# Fitting a minibinder to a greasy patch with polar edges

A hydrophobic patch offers a binder carbon to bury, but the polar groups around it need either water or a partner. That was the problem posed by a bacterial phosphomevalonate dehydratase small subunit-like domain-containing protein. Its helices presented valine, alanine, isoleucine and leucine, bordered by hydroxyls and charges.

Target sequence: MTAPQAAETFACHKISGGAASGEVLFSQDDICFYLCDPETGQVIEDGHCLHGVSVSGKILVFPSGKGSSVVQTDGLYQLAMRGNAPKAVVVQHPDTVLVATCIILDVPMVDRVEAAFYEQVKTGDTVQVDASSGVIQLIGRA

Starting binder, a 66-residue minibinder: SMNYDWEEVEEAAKREYGDNYEDLKNGMIEILDDLEDPSNPFSEETKRDMLRRFIRFFRRLRRKLQ

Here is the predicted structure of the unmutated complex.
Amino acid sequence: MTAPQAAETFACHKISGGAASGEVLFSQDDICFYLCDPETGQVIEDGHCLHGVSVSGKILVFPSGKGSSVVQTDGLYQLAMRGNAPKAVVVQHPDTVLVATCIILDVPMVDRVEAAFYEQVKTGDTVQVDASSGVIQLIGRA
Amino acid sequence: SMNYDWEEVEEAAKREYGDNYEDLKNGMIEILDDLEDPSNPFSEETKRDMLRRFIRFFRRLRRKLQ
């Protein structure tokens, strides 16, 4: 067991405001929310690195969204209505559909996170994403 | 089709969303167009709730102009 350091912080850029704390889930693959099962939050896309893993309640970190507004917006909407959406979204490459979707569904969203975040934080760690303040705070390590 | 006056709320939206304003505007226009396209498989529940969210979003921006 390790005691967490005094909280490490990482600067980021606000896209959709709000704050959320949760377990980090890194995806090396792009995310299409329509290819998540809305009843469980599990990624059901064949060949996806997170196949069978739930995004529900996670601080979901991924490169980009993919898919049209029909699939991406409805996908995230269906997850949100069932309480299985990620608590926040951290991306490397935002796109117009994902930006608008997160804002209208009130999902905190950030990009341009310091490189140290990607080097030091891993799946299973707990962070707070404060999109409104532009800060991610490491709260605990797995 | 829905007519949201982005020019009316532009200053408030730019103030809140900064350099993401154009992505937000273009993304919302695309989503609204897709919601209105009957060939798309949105459920009536999704259409209704999303439109309500857009209306609330614009009302909030208009209030910030006062």
């Amino acid at each position: 067991m390790t005691a967490p350091q005094a909280a490490e912080t990482f600067a980021c850029h606000k896209i959709s405001g709000g704050a959320a704390s949760g377990e980090v889930l890194f995806s090396q693959d792009d995310i299409c929310f329509y290819l998540c099962d809305p009843e469980t939050g599990q990624v059901i896309e064949d060949g996806h690195c997170l196949h069978g893993v739930s995004v529900s309640g996670k601080i979901l970190v991924f490169p980009s969204g993919k898919g049209s507004s029909v699939v991406q917006t409805d996908g995230l909407y269906q997850l949100a209505m069932r309480g299985n959406a990620p608590k926040a979204v951290v991306v490397q490459h935002p796109d117009t559909v994902l930006v608008a979707t997160c804002i209208i569904l009130d999902v905190p969203m950030v990009d341009r996170v310091e490189a140290a975040f990607y080097e030091q934080v891993k799946t299973g760690d707990t962070v707070q994403v404060d999109a409104s303040s532009g800060v991610i705070q490491l709260i605990g390590r797995a | 089709s829905m007519n949201y006056d982005w020019e009316e709320v532009e200053e408030a939206a730019k103030r809140e969303y900064g350099d993401n304003y154009e992505d937000l505007k273009n993304g919302m226009i695309e989503i609204l167009d897709d919601l209105e396209d009957p060939s798309n498989p949105f459920s009536e529940e999704t259409k209704r709730d999303m439109l309500r969210r857009f209306i609330r979003f614009f009302r909030r921006l208009r209030r910030k102009l006062q």

Every structure and binding outcome here came from computation, and none was measured.

The binder's second and third helices lay across target A100, I103, I104 and L105, while the loop between them covered target V70. A script chose the substitutions, and each trial was compared with the baseline, the best design up to that point.

## The hydrophobic center and its neighbors

F42D+M50L was predicted to weaken binding greatly. Binder F42 had rested against target V70 and D74, and binder M50 against target Y77 and I104. The variant could not be placed reliably on the target. Swapping a ring for a carboxylate beside D74 may have created repulsion, and branched leucine may have fitted less well than flexible methionine, but the trial could not separate the two.

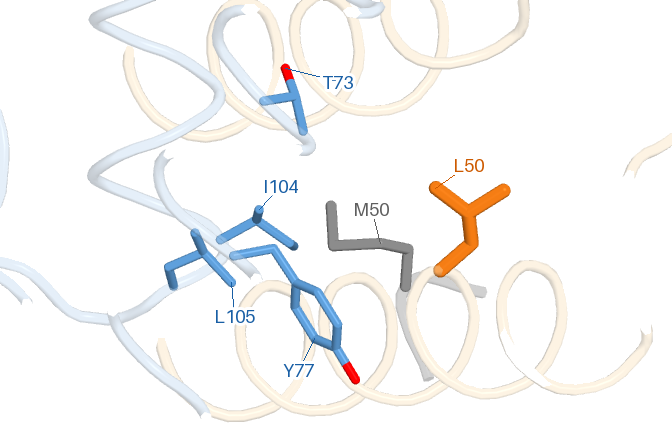
M50L, with the variant laid onto the earlier pose, shows the old side chain in gray, the new one in orange and target T73, Y77, I104 and L105 in blue. The close-ups each come from a single predicted structure, whose polar contacts are dashed; only those that persist from model to model count as bonds in the text.

The N40S+F54I variant bound far worse, according to the prediction. Serine gave up the contact that binder N40 had made with target V70. Isoleucine at 54 still reached target I104, but binder F57 no longer did. The larger, flat ring may have helped organize this cluster, though the loop substitution could also have contributed.

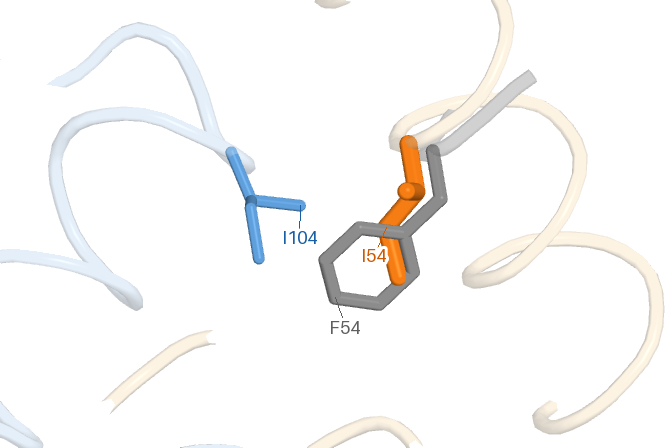
F54I is shown beside target I104.

Where M28D+F42N was made, computed affinity fell steeply, and no dependable binding arrangement emerged. Binder M28 had touched target I104, and binder F42 had covered target V70. Both replacements were shorter and polar, so either could have paid the cost of shedding water without burying much carbon in return.

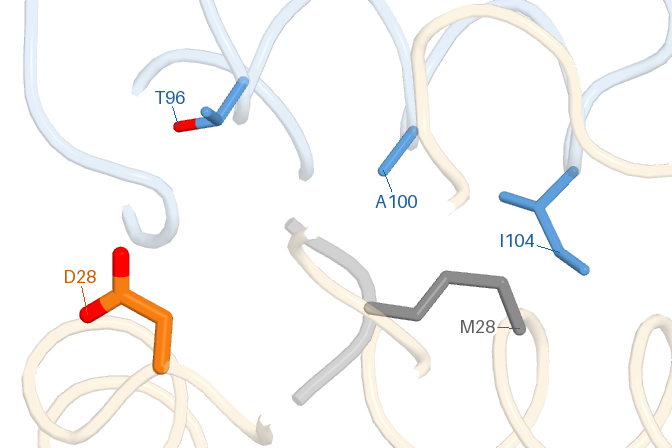
M28D is laid onto the earlier pose near target T96, A100 and I104.

In the calculations, Y17F+N40G appeared neutral. Phenylalanine kept the tyrosine's contact with target I103, suggesting that the hydroxyl was dispensable. Glycine lost the contact with target V70, so binder N40 did not seem essential either. That made F54I the likelier source of the earlier loss.

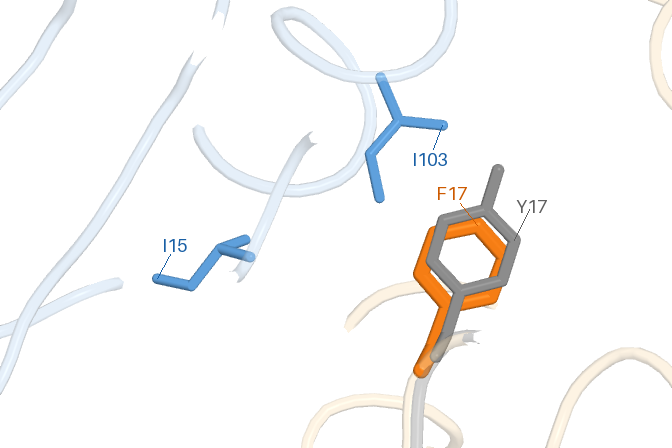
Y17F is shown with target I15 and I103.

For E11R+R53W, the predicted verdict was weaker binding. Binder position 11 made no consistent contact with either side chain. Tryptophan at 53 kept arginine's contacts with target I104 and L105 and added Y77. Elsewhere, however, binder I31 lost target A100, N40 lost V70, and F42 lost D74. The bulky ring may have disturbed the fit, although an effect of the charge reversal at 11 could not be excluded.

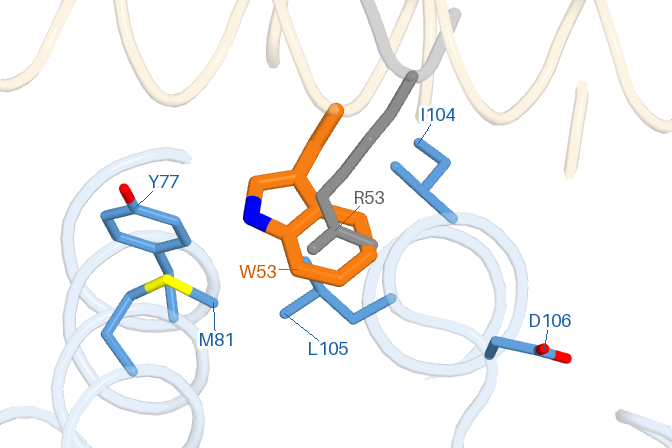
R53W is shown among target Y77, M81, I104, L105 and D106.

## The second helix and its flanking loops

N20T was predicted to improve binding, and it became the new baseline. Near the start of the second helix, binder N20 had leaned on target I15. Threonine only grazed target H13, K14, I15 and V99, so the contacts did not explain the gain. A compact, less polar side chain may simply have suited this partly hydrophobic corner.

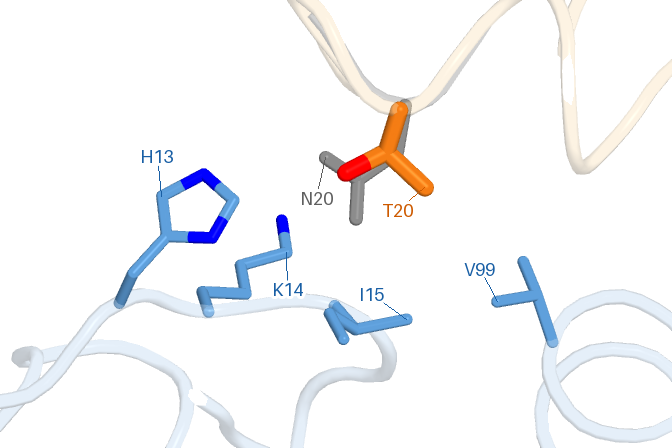
N20T is shown with target H13, K14, I15 and V99.

The P41I variant was expected to bind worse. Binder P41 sat against target V70, whereas isoleucine found no lasting contact. Proline restricts the backbone, so it probably held the loop in a useful shape that hydrophobicity alone could not supply.

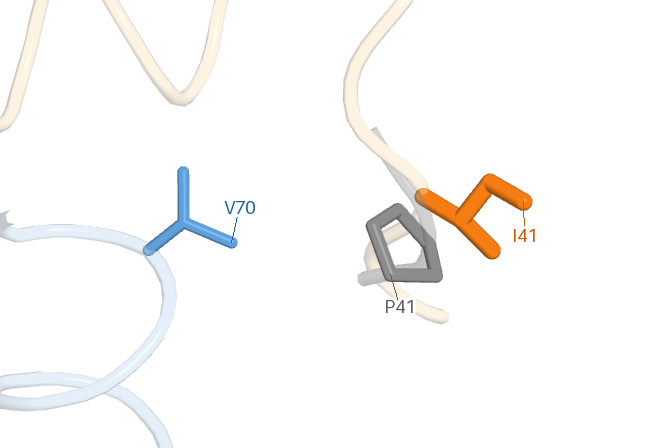
P41I is shown near target V70.

With N26E+N40S, modelled affinity climbed, and both substitutions joined N20T in the baseline. Binder N26 had only brushed target T96, and the longer glutamate settled against it. Serine at 40 again let go of target V70. Binder M28 gained target A100, while binder I31 lost target T73. This trial alone could not assign the credit, but it showed that serine at 40 was acceptable, casting further suspicion on F54I.

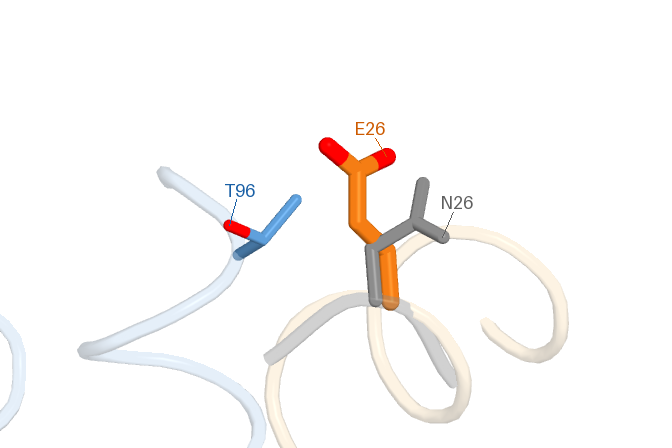
N26E is shown beside target T96.

F42R appeared to compromise binding severely in the models. In this baseline, binder F42 covered target V70, T73 and D74. Arginine might have been expected to pair with D74, but it held no contact and the binder shifted. Hydrogen bonds from binder D34 to target S69 and from binder T46 to target Q78 disappeared, as did binder M50's contact with target L105. Together with the aspartate and asparagine variants, this suggested that the spot needed a nonpolar surface like the ring's.

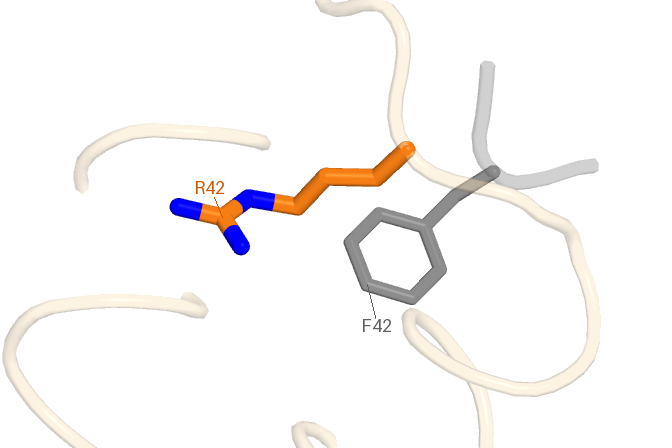
F42R is shown with the old binder laid onto the new pose and no target residue near enough to draw.

The computed verdict on G27N was much weaker binding. Binder G27, in the second helix, lay just within reach of target T96, V97 and A100. With asparagine there, the complex could not be modelled with confidence. Glycine's lack of a side chain probably let the helices approach closely, leaving no room for an amide.

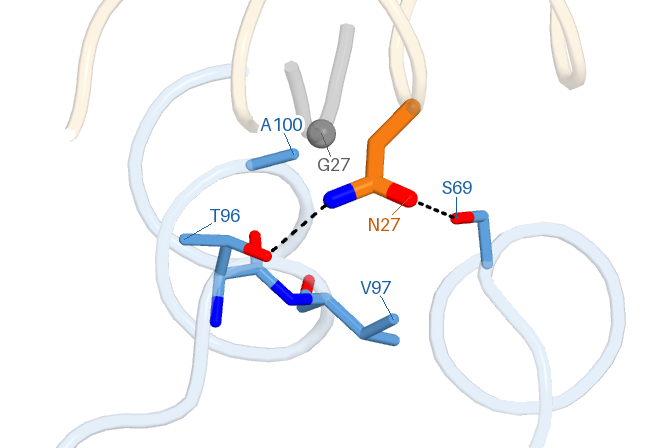
G27N is shown with target S69, T96, V97 and A100.

## The polar rim

D19E had essentially no effect on predicted binding and was not kept. In the loop before the second helix, binder D19 formed a salt bridge with target R112 and a hydrogen bond to H13. Glutamate retained the salt bridge but lost the hydrogen bond, and binder M50 lost target L105. The site apparently accepted a carboxylate at either length.

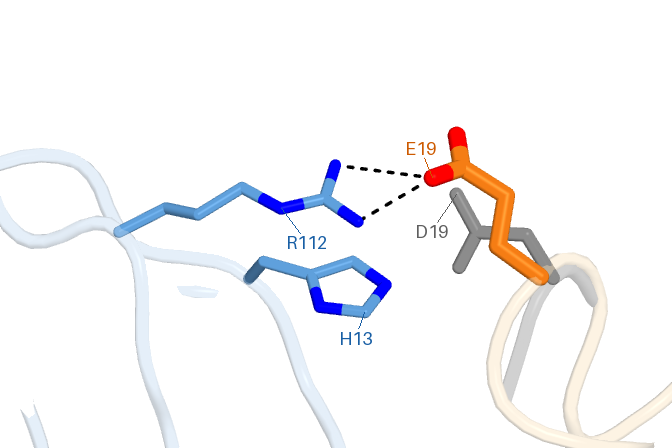
D19E is shown with target H13 and R112.

The D49L variant bound far worse in the prediction. Binder D49, on the third helix, both touched target Y77 and hydrogen-bonded to it. Leucine kept the touch but could not make the bond. Binder M50 gained target T73, while binder M28 lost target A100. Tyrosine has a polar tip as well as a ring, and the carboxylate's pairing with it seemed worth more than extra carbon.

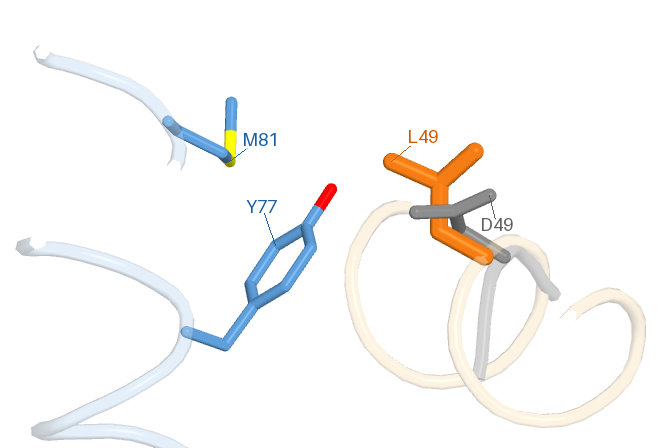
D49L is shown beside target Y77 and M81.

Where E30T was made, modelled affinity was preserved, and the baseline stayed as it was. Binder E30 had lain against target S69, whereas the shorter threonine only skimmed S69 and V97. Binder M50 again lost target L105. Neither glutamate's reach nor its charge seemed to matter much here.

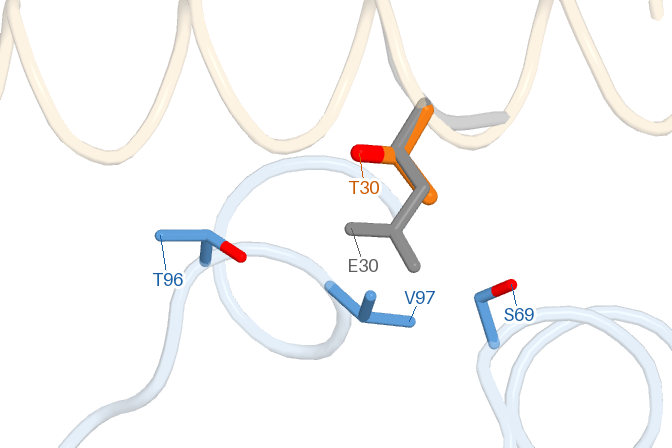
E30T is shown with target S69, T96 and V97.

T20E appeared to cost a great deal of predicted affinity. Glutamate made fuller contact with target H13 and I15 than threonine had, but it brought a negative charge close to target D111. Repulsion was a plausible cause, consistent with neutral asparagine and threonine both faring better. Binder M50's contact with target L105 also vanished, but that had happened in neutral trials too.

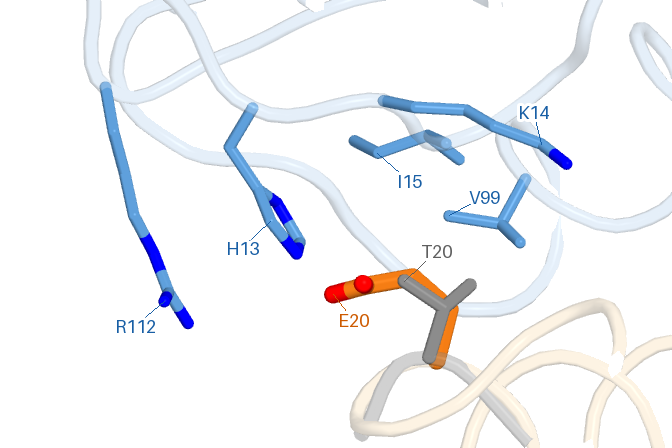
T20E is shown among target H13, K14, I15, V99 and R112.

## Across the helical face

For E16W+R53L, the modelled verdict was far weaker binding. The backbone of binder E16 had hydrogen-bonded to target K14, which tryptophan only grazed. Leucine at 53 kept target L105 but exchanged I104 for Y77. Binder T46 moved from target Y77 and Q78 to D74, binder M28 lost target A100, and binder I31 gained target S69. With both ends of the interface altered, neither substitution could be singled out.

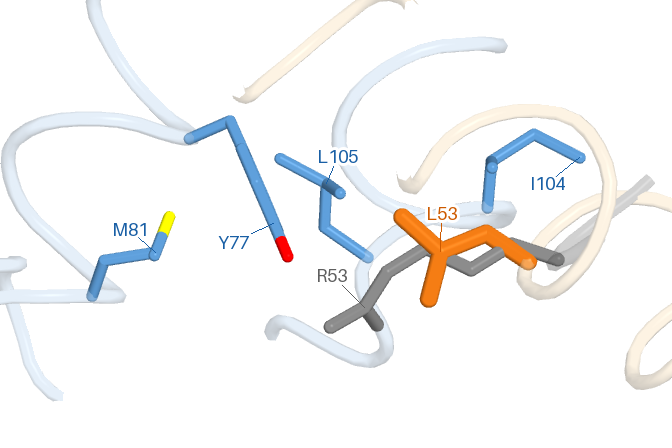
R53L is shown with target Y77, M81, I104 and L105.

P41L+R53W was predicted to weaken binding. Leucine at 41 only brushed target V70 and D74, echoing isoleucine's inability to replace proline. Tryptophan again added target Y77. Binder E16 gained a salt bridge to target K14, and binder I31 reached target S69 and T73, but the M28 contact with target A100 and the T46 hydrogen bond to target Q78 were lost. The new contacts evidently did not compensate, and either substitution could have been responsible.

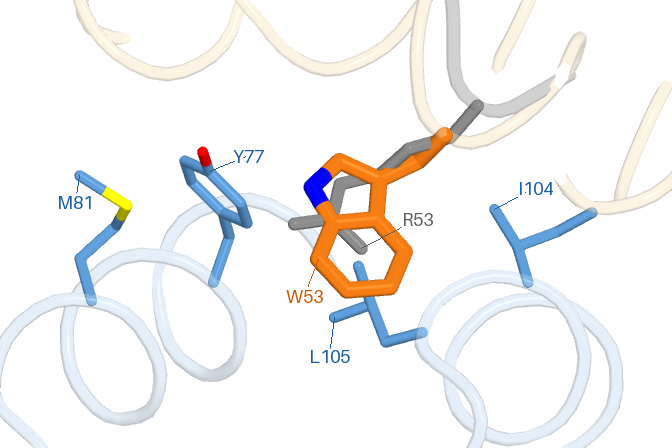
R53W is shown with target Y77, M81, I104 and L105.

The I31N+D49N variant was expected to bind far worse, and its position on the target was uncertain. Binder I31 had covered target A100, a nonpolar surface with little to offer an amide. Asparagine at 49 could in principle still hydrogen-bond to target Y77, but a neutral amide is usually a weaker acceptor than a carboxylate. Both were plausible costs.

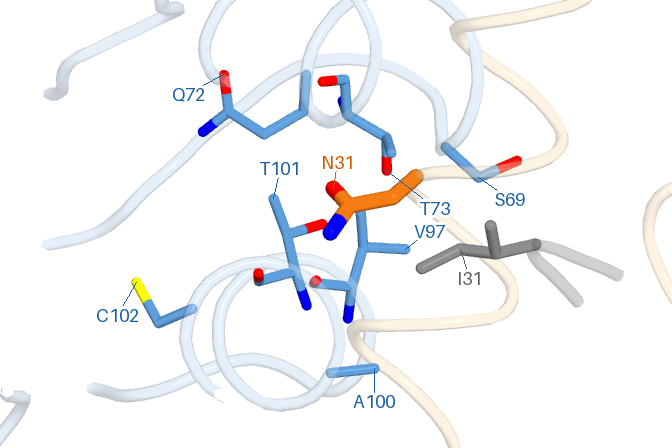
I31N is laid onto the earlier pose among target S69, Q72, T73, V97, A100, T101 and C102.

With E26N, computed affinity held steady, and the baseline kept its glutamate. The restored asparagine also sat against target T96. Since this reversal left N40S in place, it pointed to the serine as the likelier source of that pair's gain. The contacts did not explain why, as serine had no stable partner on the target.

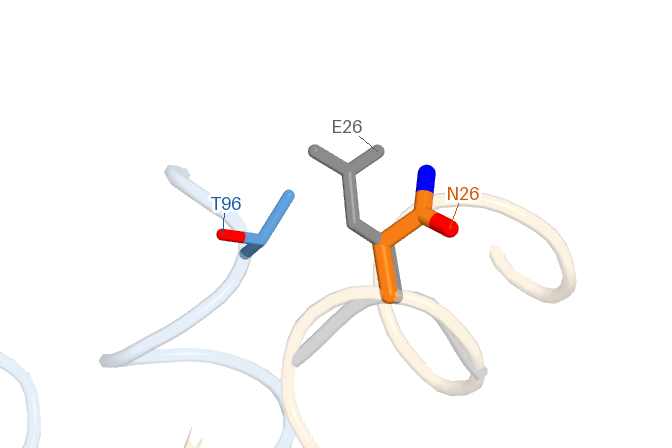
E26N is shown beside target T96.

## What this target asks of a binder

The best design overall carried N20T+N26E+N40S. It was predicted to bind far better than the starting binder, with a confidently modelled interface.

Final sequence: SMNYDWEEVEEAAKREYGDTYEDLKEGMIEILDDLEDPSSPFSEETKRDMLRRFIRFFRRLRRKLQ

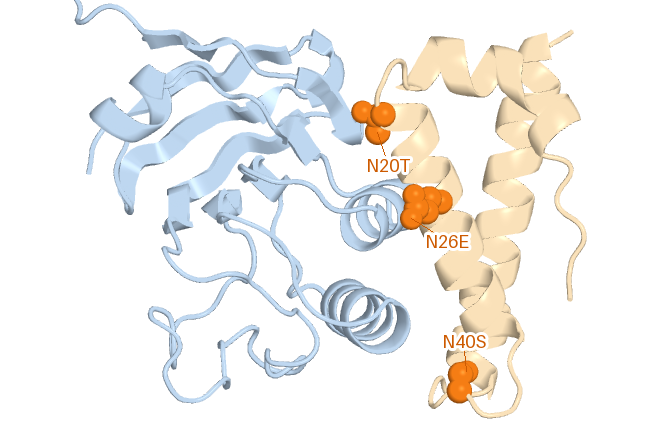
The final complex shows the target in pale blue, the binder in pale orange and the side chains that differ from the start as orange spheres.

The predictions favored a closely fitted hydrophobic center. Binder F42 over target V70, T73 and D74 had direct support, as did P41 beside it and tiny G27 facing target T96, V97 and A100. Paired substitutions gave weaker support for keeping binder M28 and I31 at target A100, M50 at Y77 and L105, and F54 and R53 at I104. Binder L24 and F57 also covered this patch but were never varied.

At the rim, the models favored a carboxylate at binder position 49 for target Y77, a small neutral residue at 20, and probably serine at 40. Either acid served at 19 opposite target R112, and positions 17, 26 and 30 tolerated the replacements tried.

The predictions argued against polar or charged residues in the hydrophobic center, added bulk at 27, replacing the loop proline, and negative charge near target D111. They also gave no reason to trade R53 for a hydrophobic residue, or to give up the hydrogen bond to target Y77 for more grease.